Mutations in a minibinder for the biotin carboxyl carrier protein of acetyl-CoA carboxylase

The target is the biotin carboxyl carrier protein of acetyl-CoA carboxylase, from Bacteria.

Target sequence: MDIQKIEQILNLIEKTNFIEVEIEEAGLRIKARRANSLAAPRSEIKPESGVKAAAKDIISETDNCFITRSPLVGTFYRAPSPNAPPFVEVGDVVKKGQVLCIIEAMKLMNEVEAEVDGKIVSIFVENAQPVEYGEPLFLIQKS

Starting minibinder sequence: GGGPGIFADNPYWIEFEALAAKLKPKLSSKEHRDYWNEMYALMRKGDEAGIERLLAKLRRMAQ

In silico complex, binder last:
Amino acid sequence: MDIQKIEQILNLIEKTNFIEVEIEEAGLRIKARRANSLAAPRSEIKPESGVKAAAKDIISETDNCFITRSPLVGTFYRAPSPNAPPFVEVGDVVKKGQVLCIIEAMKLMNEVEAEVDGKIVSIFVENAQPVEYGEPLFLIQKS
Amino acid sequence: GGGPGIFADNPYWIEFEALAAKLKPKLSSKEHRDYWNEMYALMRKGDEAGIERLLAKLRRMAQ
């Protein structure tokens, strides 16, 4: 599923009365919640304690989580080369500054590093998939 | 594949891949991944001395 198709789906859902929608395709999972149904609309930088959408992902420790987001539009890679293992896997403990993935834009490689110490709880994007600026990549439970 | 292949034609990278594959049965998954991450960081920095030291270490381990 490409980014433009995801955007079209989100636009159509916004015109409906759905409160929250989750879409998963090819390992890419997108959650969208209508902002004015449960909380103040644009407090998205301040996560709510006990967010129910996180509970639907069977995540038991939602109060101390950090979402790593893409710093640019590009292609998401979990590994440094085709034959390499991923930089990190779900369940791995990471330290601040540790490389988690690469976002390739045009001919530039942007290393995305962990911003906190913690454990990888979820990886939202499949290898070699396009991502947008600000798109969630990793969910990290902080140490 | 797994990643962008930006070093695919580099002789250091080619040798590293061969050594890493040979050593994989002798290493835990974490150790194997750590060597890949170390080599990647050295290649990105252009640290030839560091690359040569890592390859020498891996050659000895592979014997």

Everything said here about structure and binding comes from computational prediction, and none of it has been measured.

Take the starting design as the baseline. On helix 2 of the binder, is tyrosine in place of Arg44 a neutral change as far as binding goes?

Prediction: No, it's detrimental; the variant is expected to bind less well, and the baseline stays as it is. In the baseline, Arg44 forms a salt bridge with the target's Glu111. Tyrosine carries no positive charge to offer that acid, which may be part of the problem. The model doesn't settle on a reliable placement for the variant, however, so there are no new contacts to confirm this.

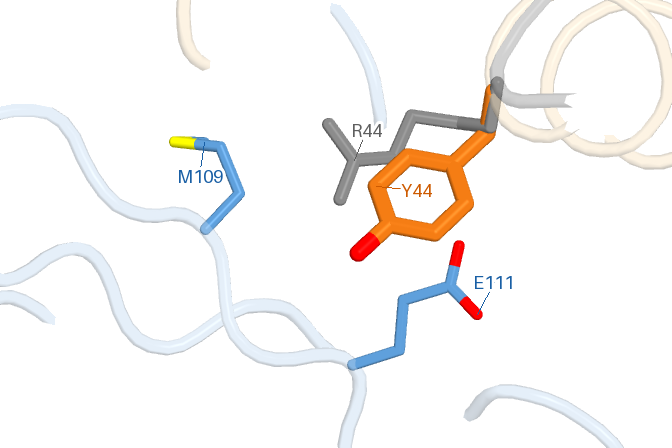
Tyrosine in place of Arg44, with the old side chain in gray, the new one in orange and the target's Met109 and Glu111 in blue. Each close-up shows one of several predicted models, with close polar atoms joined by dashes; the text follows the consensus of the predictions, so the two can differ.

Now consider two mutations on helix 2 together: tyrosine in place of Trp36 and arginine in place of Ala41. Would this pair disrupt binding to the target?

Prediction: No, it enhances binding in the model, and this variant becomes the new baseline. Trp36 packs against the target's Asn83, Ala84 and Pro85. Tyr36 keeps Ala84 and Pro85 but gives up Asn83. Residue 41 has no steady contact with the target before or after, and the binder's Pro4 loses its packing on Pro80. On contacts alone this looks like a small loss, so they don't explain the gain. Nor can it be assigned to either mutation, since the two are made together.

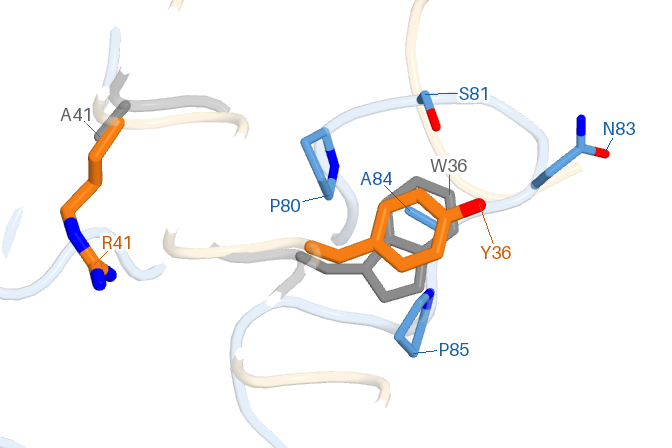
Tyrosine in place of Trp36 and arginine in place of Ala41, shown with the target's Pro80, Ser81, Asn83, Ala84 and Pro85.

The next variant puts aspartate in place of Gly5, in the binder's N-terminal loop, and isoleucine in place of Arg44. Would you expect the two mutations to help this binder engage the target?

Prediction: No, they should hinder engagement, and the baseline is kept. Asp5 now packs on the target's Pro82, which Gly5 only grazes. At the other site, Arg44 both packs on Glu111 and forms a salt bridge with it, while Ile44 makes only slight contact with Met109 and Glu111. Losing a charge pair without gaining firm packing could account for the drop, though the variant doesn't separate the two mutations.

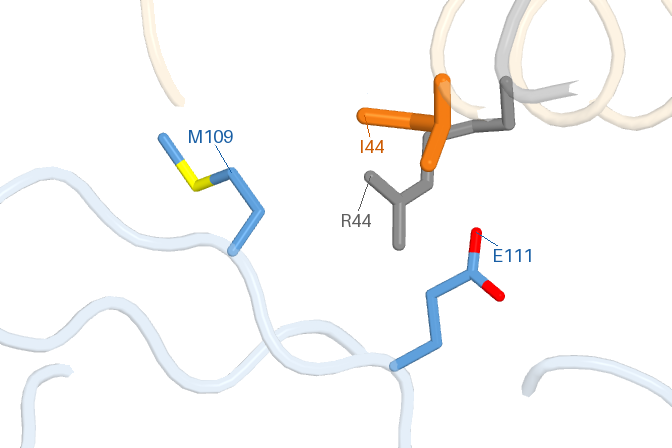
Isoleucine in place of Arg44, shown with the target's Met109 and Glu111.

Three loop mutations come next: proline in place of Gly2, glutamate in place of Ile6 and tyrosine in place of Phe7. Is this variant an upgrade over the baseline for binding?

Prediction: No, it's a sideways move, and the baseline is unchanged. Gly2 bonds through its backbone to the backbone of the target's Pro82 and also to Asn127. Pro2 keeps the bond to Asn127 and packs on Pro82 instead of bonding to it. Glu6 still packs on Met109, as Ile6 does, but its negative charge sits close to that of Glu111, which is probably unfavorable. Residue 7 has no steady contact either way. Small gains and costs may be cancelling here.

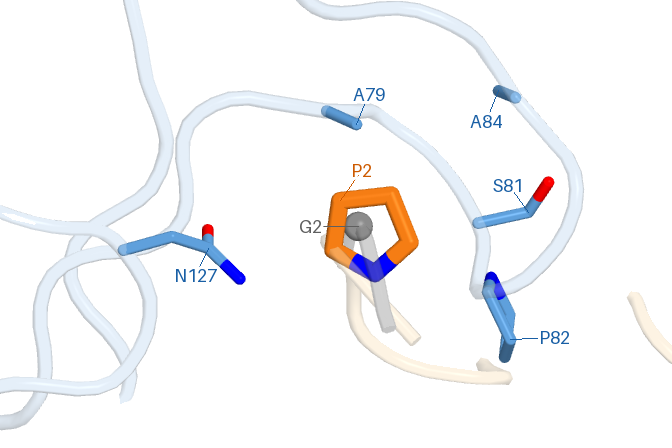
Proline in place of Gly2, shown with the target's Ala79, Ser81, Pro82, Ala84 and Asn127.

Suppose valine takes the place of Gly3 in the loop, and tryptophan takes the place of Tyr40 on helix 2. Is that a neutral change as far as binding goes?

Prediction: Yes, neutral, so the baseline stays. Tyr40 packs on the target's Pro80, Phe87, Ile102 and Glu111 and hydrogen-bonds to Glu111. Trp40 keeps the hydrogen bond and all of that packing except the part on Glu111. Val3 gains packing on Tyr77, Pro80, Ile102 and Met109, while its backbone bond moves from Ser81 to Ala79. Against this, Gly2 loses its bonds to Pro82 and Asn127, and Pro4 no longer packs on Ile102. A plausible reading is that a second large aromatic side chain can fill the same place as Tyr40, while the loop trades one set of contacts for another.

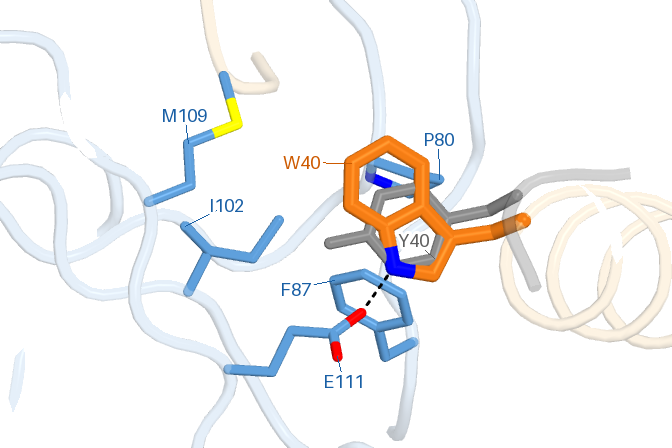
Tryptophan in place of Tyr40, shown with the target's Pro80, Phe87, Ile102, Met109 and Glu111.

Another loop variant combines proline in place of Gly2, aspartate in place of Gly5 and glutamine in place of Ile6. Would these mutations disrupt binding to the target?

Prediction: No, they enhance it, and this variant becomes the new baseline. Pro2 keeps its backbone bond to the target's Asn127 and gains packing on Ala128. Gln6 packs on Met109 just as Ile6 does, and Asp5 has no steady contact. The neighbors shift too. Gly1 swaps its bond to Asn127 for one to the backbone of Pro82, Gly3 loses its bond to Ser81, Pro4 packs on Pro80, and Glu17 adds a hydrogen bond to Asn83. The improvement may reflect this resettling of the loop, but no single mutation can claim it.

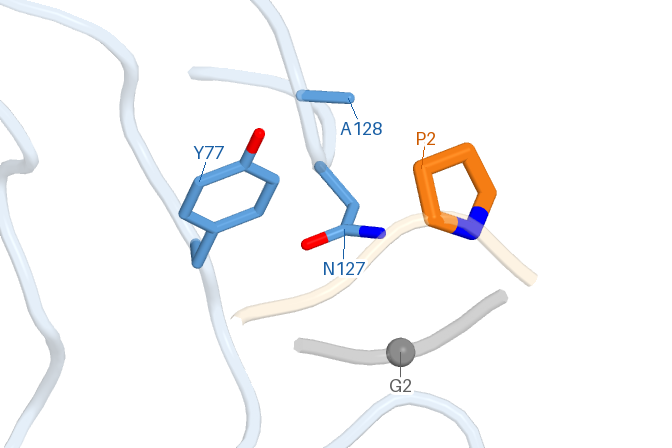
Proline in place of Gly2, with the old binder laid onto the new pose and the target's Tyr77, Asn127 and Ala128 shown.

From this new baseline, would you expect arginine in place of Tyr40 to help the binder engage the target?

Prediction: No, it should hinder engagement, and by a large margin; the baseline stays. Tyr40 lies among the target's Pro80, Phe87, Ile102 and Glu111, with a hydrogen bond to Glu111. Arginine could in principle pair with that acid, but it lacks an aromatic ring to set against the nonpolar residues, and this is the likely cost. The variant has no dependable predicted placement, so its own contacts can't be read.

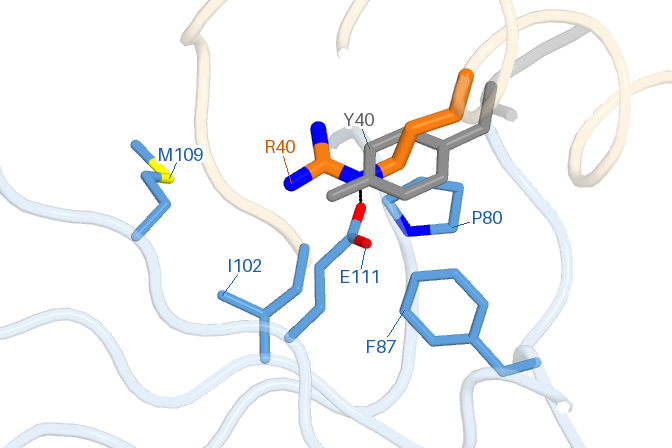
Arginine in place of Tyr40, shown with the target's Pro80, Phe87, Ile102, Met109 and Glu111.

Three mutations on the helices follow: aspartate in place of Glu17, glutamate in place of Arg33 and lysine in place of Tyr40. Is this an upgrade over the baseline for binding?

Prediction: No, it's a severe downgrade, and the baseline is kept. Before the change, Glu17 hydrogen-bonds to the target's Ser81 and Asn83, Arg33 packs on Pro85 and forms a salt bridge with Asp92, and Tyr40 fills its mostly nonpolar site. Glu33 would bring a negative charge toward Asp92, which should repel it. The model can't place this variant with confidence, and the share of each mutation remains unknown.

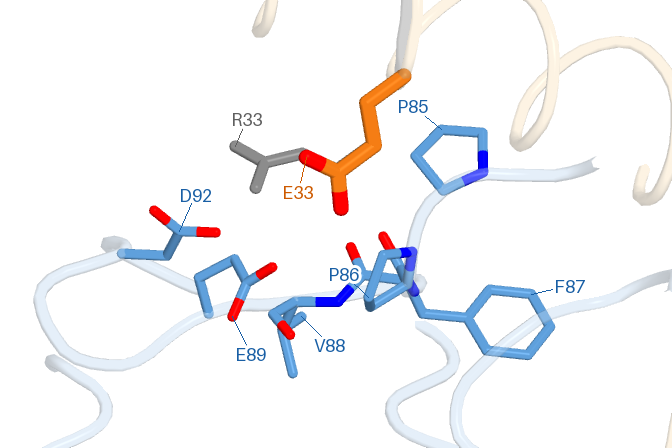
Glutamate in place of Arg33, with the variant laid onto the earlier design's pose and the target's Pro85, Pro86, Phe87, Val88, Glu89 and Asp92 shown.

A milder-looking set is aspartate in place of Glu17, histidine in place of Asn37 and phenylalanine in place of Tyr40. Is it a neutral change as far as binding goes?

Prediction: No, it's strongly detrimental, and the baseline stands. Asp17 keeps its hydrogen bond to the target's Asn83 but loses the one to Ser81 and its packing on Asn83. His37 still packs on Phe87, yet the side-chain hydrogen bond that Asn37 makes to the backbone of Phe87 is gone. Phe40 keeps Pro80, Ile102 and Glu111 as packing partners but loses Phe87 and the hydrogen bond to Glu111. Each site gives up some polar contact, and together these losses may explain the fall.

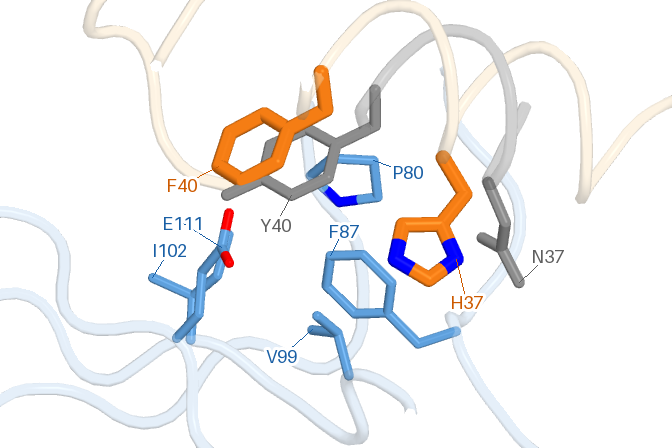
Phenylalanine in place of Tyr40 and histidine in place of Asn37, shown with the target's Pro80, Phe87, Val99, Ile102 and Glu111.

Position 17 on helix 1 can also be changed alone. Would tryptophan in place of Glu17 disrupt binding to the target?

Prediction: Yes, binding is badly disrupted in the model, and the baseline doesn't change. Glu17 hydrogen-bonds to the target's Ser81 and Asn83 and packs on Asn83. Tryptophan is much bulkier and has no acidic group, so it is probably a poor substitute beside these polar residues. With no trustworthy pose for the variant, that remains an inference.

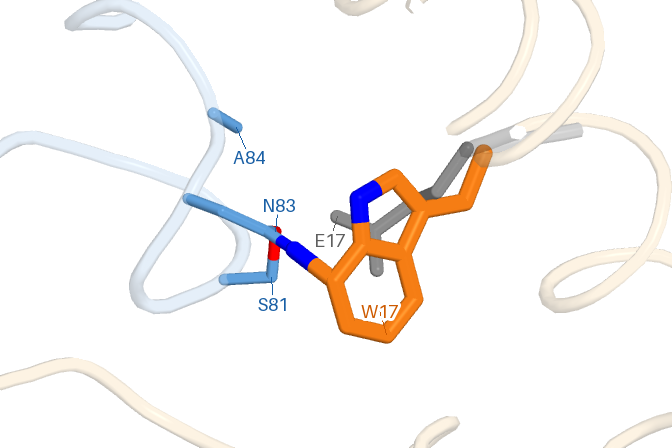
Tryptophan in place of Glu17, shown with the target's Ser81, Asn83 and Ala84.

The next variant changes three separate parts of the binder: glutamine in place of Pro4, tyrosine in place of Trp13 and tyrosine in place of Arg44. Would you expect it to help the binder engage the target?

Prediction: No, it should hinder engagement greatly, and the baseline is retained. Pro4 packs on the target's Tyr77, Pro80, Ser81, Ile102 and Met109, Trp13 packs on Ser81, and Arg44 holds its salt bridge with Glu111. Glutamine is more polar than proline and may suit that largely nonpolar setting less well. The variant's placement is too uncertain to show which loss matters most.

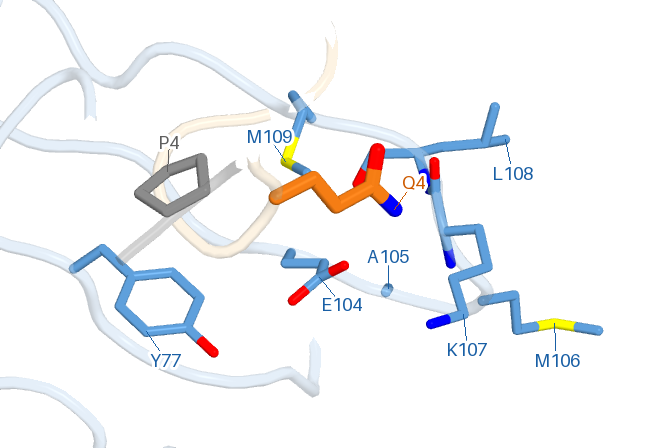
Glutamine in place of Pro4, with the variant laid onto the earlier design's pose and the target's Tyr77, Glu104, Ala105, Met106, Lys107, Leu108 and Met109 shown.

Staying with the loop, consider serine in place of Pro2, glutamate in place of Gly3 and tyrosine in place of Pro4. Is this variant an upgrade over the baseline for binding?

Prediction: No, it's a steep downgrade, and the baseline stays. Ser2 loses both the backbone bond to the target's Asn127 and the packing on Ala128, and only brushes Glu104. Glu3 packs on Lys107. Tyr4 drops Pro80 and Ile102, but it packs on Tyr77, Ala79, Ser81, Pro82 and Met109 and hydrogen-bonds to the backbone of Ala79 and Ser81. Asp5 gains packing on Pro82, while Gly1 loses its bond there and Glu17 stops packing on Asn83. So new contacts don't guarantee a better prediction; the lost hold on Asn127 may outweigh them.

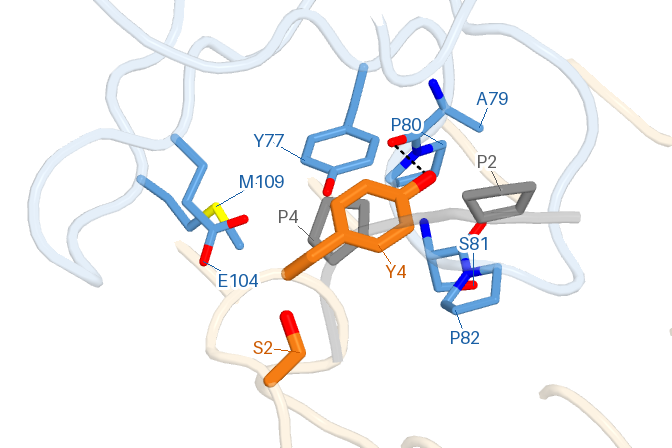
Tyrosine in place of Pro4 and serine in place of Pro2, shown with the target's Tyr77, Ala79, Pro80, Ser81, Pro82, Glu104 and Met109.

Now take glutamate in place of Pro2, phenylalanine in place of Gln6 and methionine in place of Arg44. Is this a neutral change as far as binding goes?

Prediction: Yes, neutral, and the baseline is not replaced. Glu2 keeps both the backbone bond to the target's Asn127 and the packing on Ala128, and Phe6 packs on Met109 as Gln6 does. Met44 loses the salt bridge and makes only faint contact with Glu111, and Asn37 loses its packing on Phe87. The contacts kept by the loop may offset what helix 2 gives up.

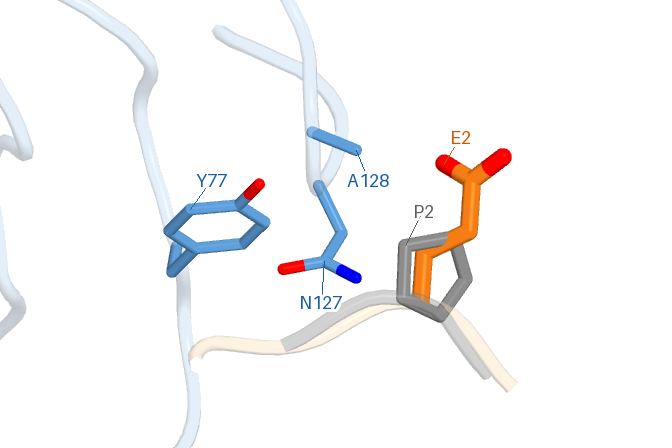
Glutamate in place of Pro2, shown with the target's Tyr77, Asn127 and Ala128.

Would proline in place of Arg44, made alone, disrupt binding to the target?

Prediction: Yes, binding is heavily disrupted in the model, and the baseline holds. The salt bridge to the target's Glu111 disappears, Pro44 hardly meets that residue, and Asn37 no longer packs on Phe87. Proline generally fits poorly within a helix, so a disturbance of helix 2 is a reasonable inference.

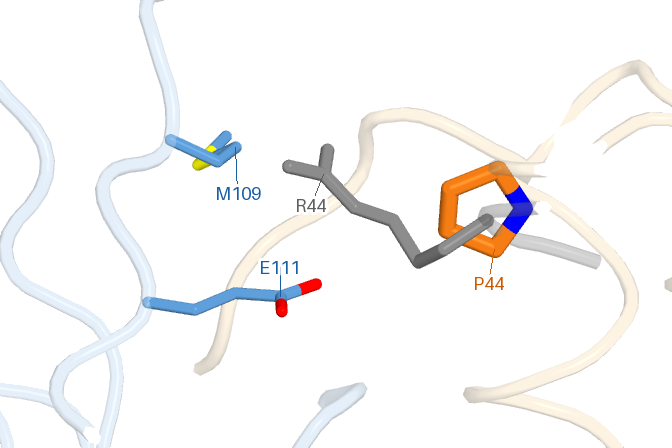
Proline in place of Arg44, shown with the target's Met109 and Glu111.

Another variant joins alanine in place of Gly1, histidine in place of Arg33 and valine in place of Asn37. Would you expect it to help the binder engage the target?

Prediction: No, it should hinder engagement severely, and the baseline remains. His33 still packs on the target's Pro85 and hydrogen-bonds to the backbone of Pro86 and Phe87, but the salt bridge with Asp92 is lost. Val37 makes no steady contact, so both the hydrogen bond and the packing at Phe87 go. Ala1 bonds to Asn127 rather than Pro82. Elsewhere, Gly3 bonds to Ser81, Asp5 packs on Pro82 and Gln6 hydrogen-bonds to the backbone of Pro80, while Pro2 leaves Ala128 and His32 leaves Pro85. Valine's nonpolar side chain can't replace the hydrogen bond of Asn37, which may contribute, but the three effects aren't separated.

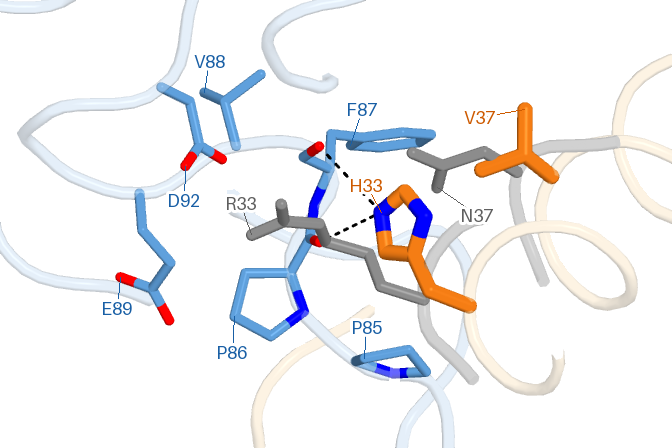
Histidine in place of Arg33 and valine in place of Asn37, shown with the target's Pro85, Pro86, Phe87, Val88, Glu89 and Asp92.

Finally for position 44, is isoleucine in place of Arg44, with nothing else changed, an upgrade over the baseline for binding?

Prediction: Yes, it's an upgrade, and this variant becomes the baseline. The salt bridge with the target's Glu111 is lost, but Ile44 packs on that same residue. This packing is firmer than the slight contact isoleucine makes in the earlier pairing with Asp5, where the loop still has Gly2 and Ile6. The surrounding design may therefore matter, though the contacts don't fully explain why losing a charge pair helps.

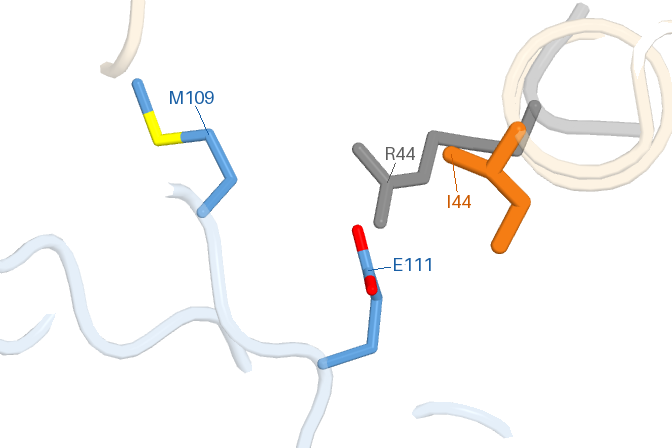
Isoleucine in place of Arg44, shown with the target's Met109 and Glu111.

This last baseline is the best design overall, and it is predicted to be far better than the start. It carries Pro2, Asp5, Gln6, Tyr36, Arg41 and Ile44.

Best design sequence: GPGPDQFADNPYWIEFEALAAKLKPKLSSKEHRDYYNEMYRLMIKGDEAGIERLLAKLRRMAQ

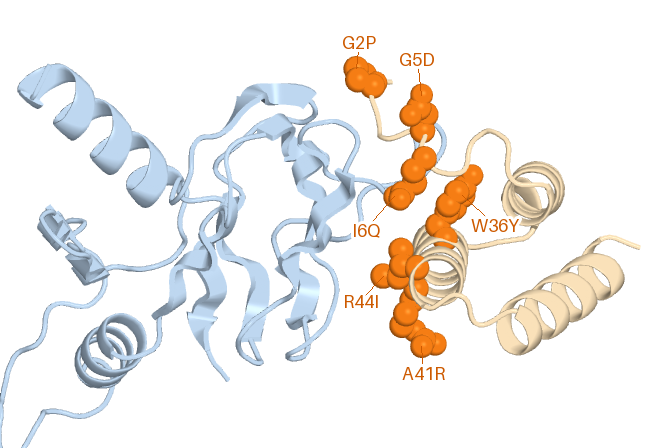
The whole complex, with the target in pale blue, the binder in pale orange and the side chains that differ from the start as orange spheres.

What does this target want from a binder? The predictions most clearly favor an aromatic side chain at position 40, set among the target's Pro80, Phe87, Ile102 and Glu111. Tyrosine serves well, and tryptophan appears tolerated alongside Val3. Arginine is strongly disfavored; lysine and phenylalanine appear only in poor combinations, so their own effects are unsettled. Position 17 favors glutamate, which hydrogen-bonds to Ser81 and Asn83, and tryptophan there is to be avoided.

Other preferences are less certain. Arg33 suits the acidic Asp92, and Asn37 suits the backbone of Phe87, but their replacements are tested only in groups. In the loop, a compact nonpolar Pro4 sits well near Tyr77, Pro80 and Met109. Position 2 does best when it keeps its backbone bond to Asn127, with proline or glutamate. Position 6 accepts several side chains against Met109. Tyr36 serves on Ala84 and Pro85, and Trp13 on Pro80 and Ser81.

At position 44, isoleucine is favored in the best design even though it gives up a salt bridge, while proline should be avoided and tyrosine lowers the prediction in the starting design. The broader lesson is to protect the aromatic and hydrogen-bonding anchors, and to retest a mutation when its surroundings change.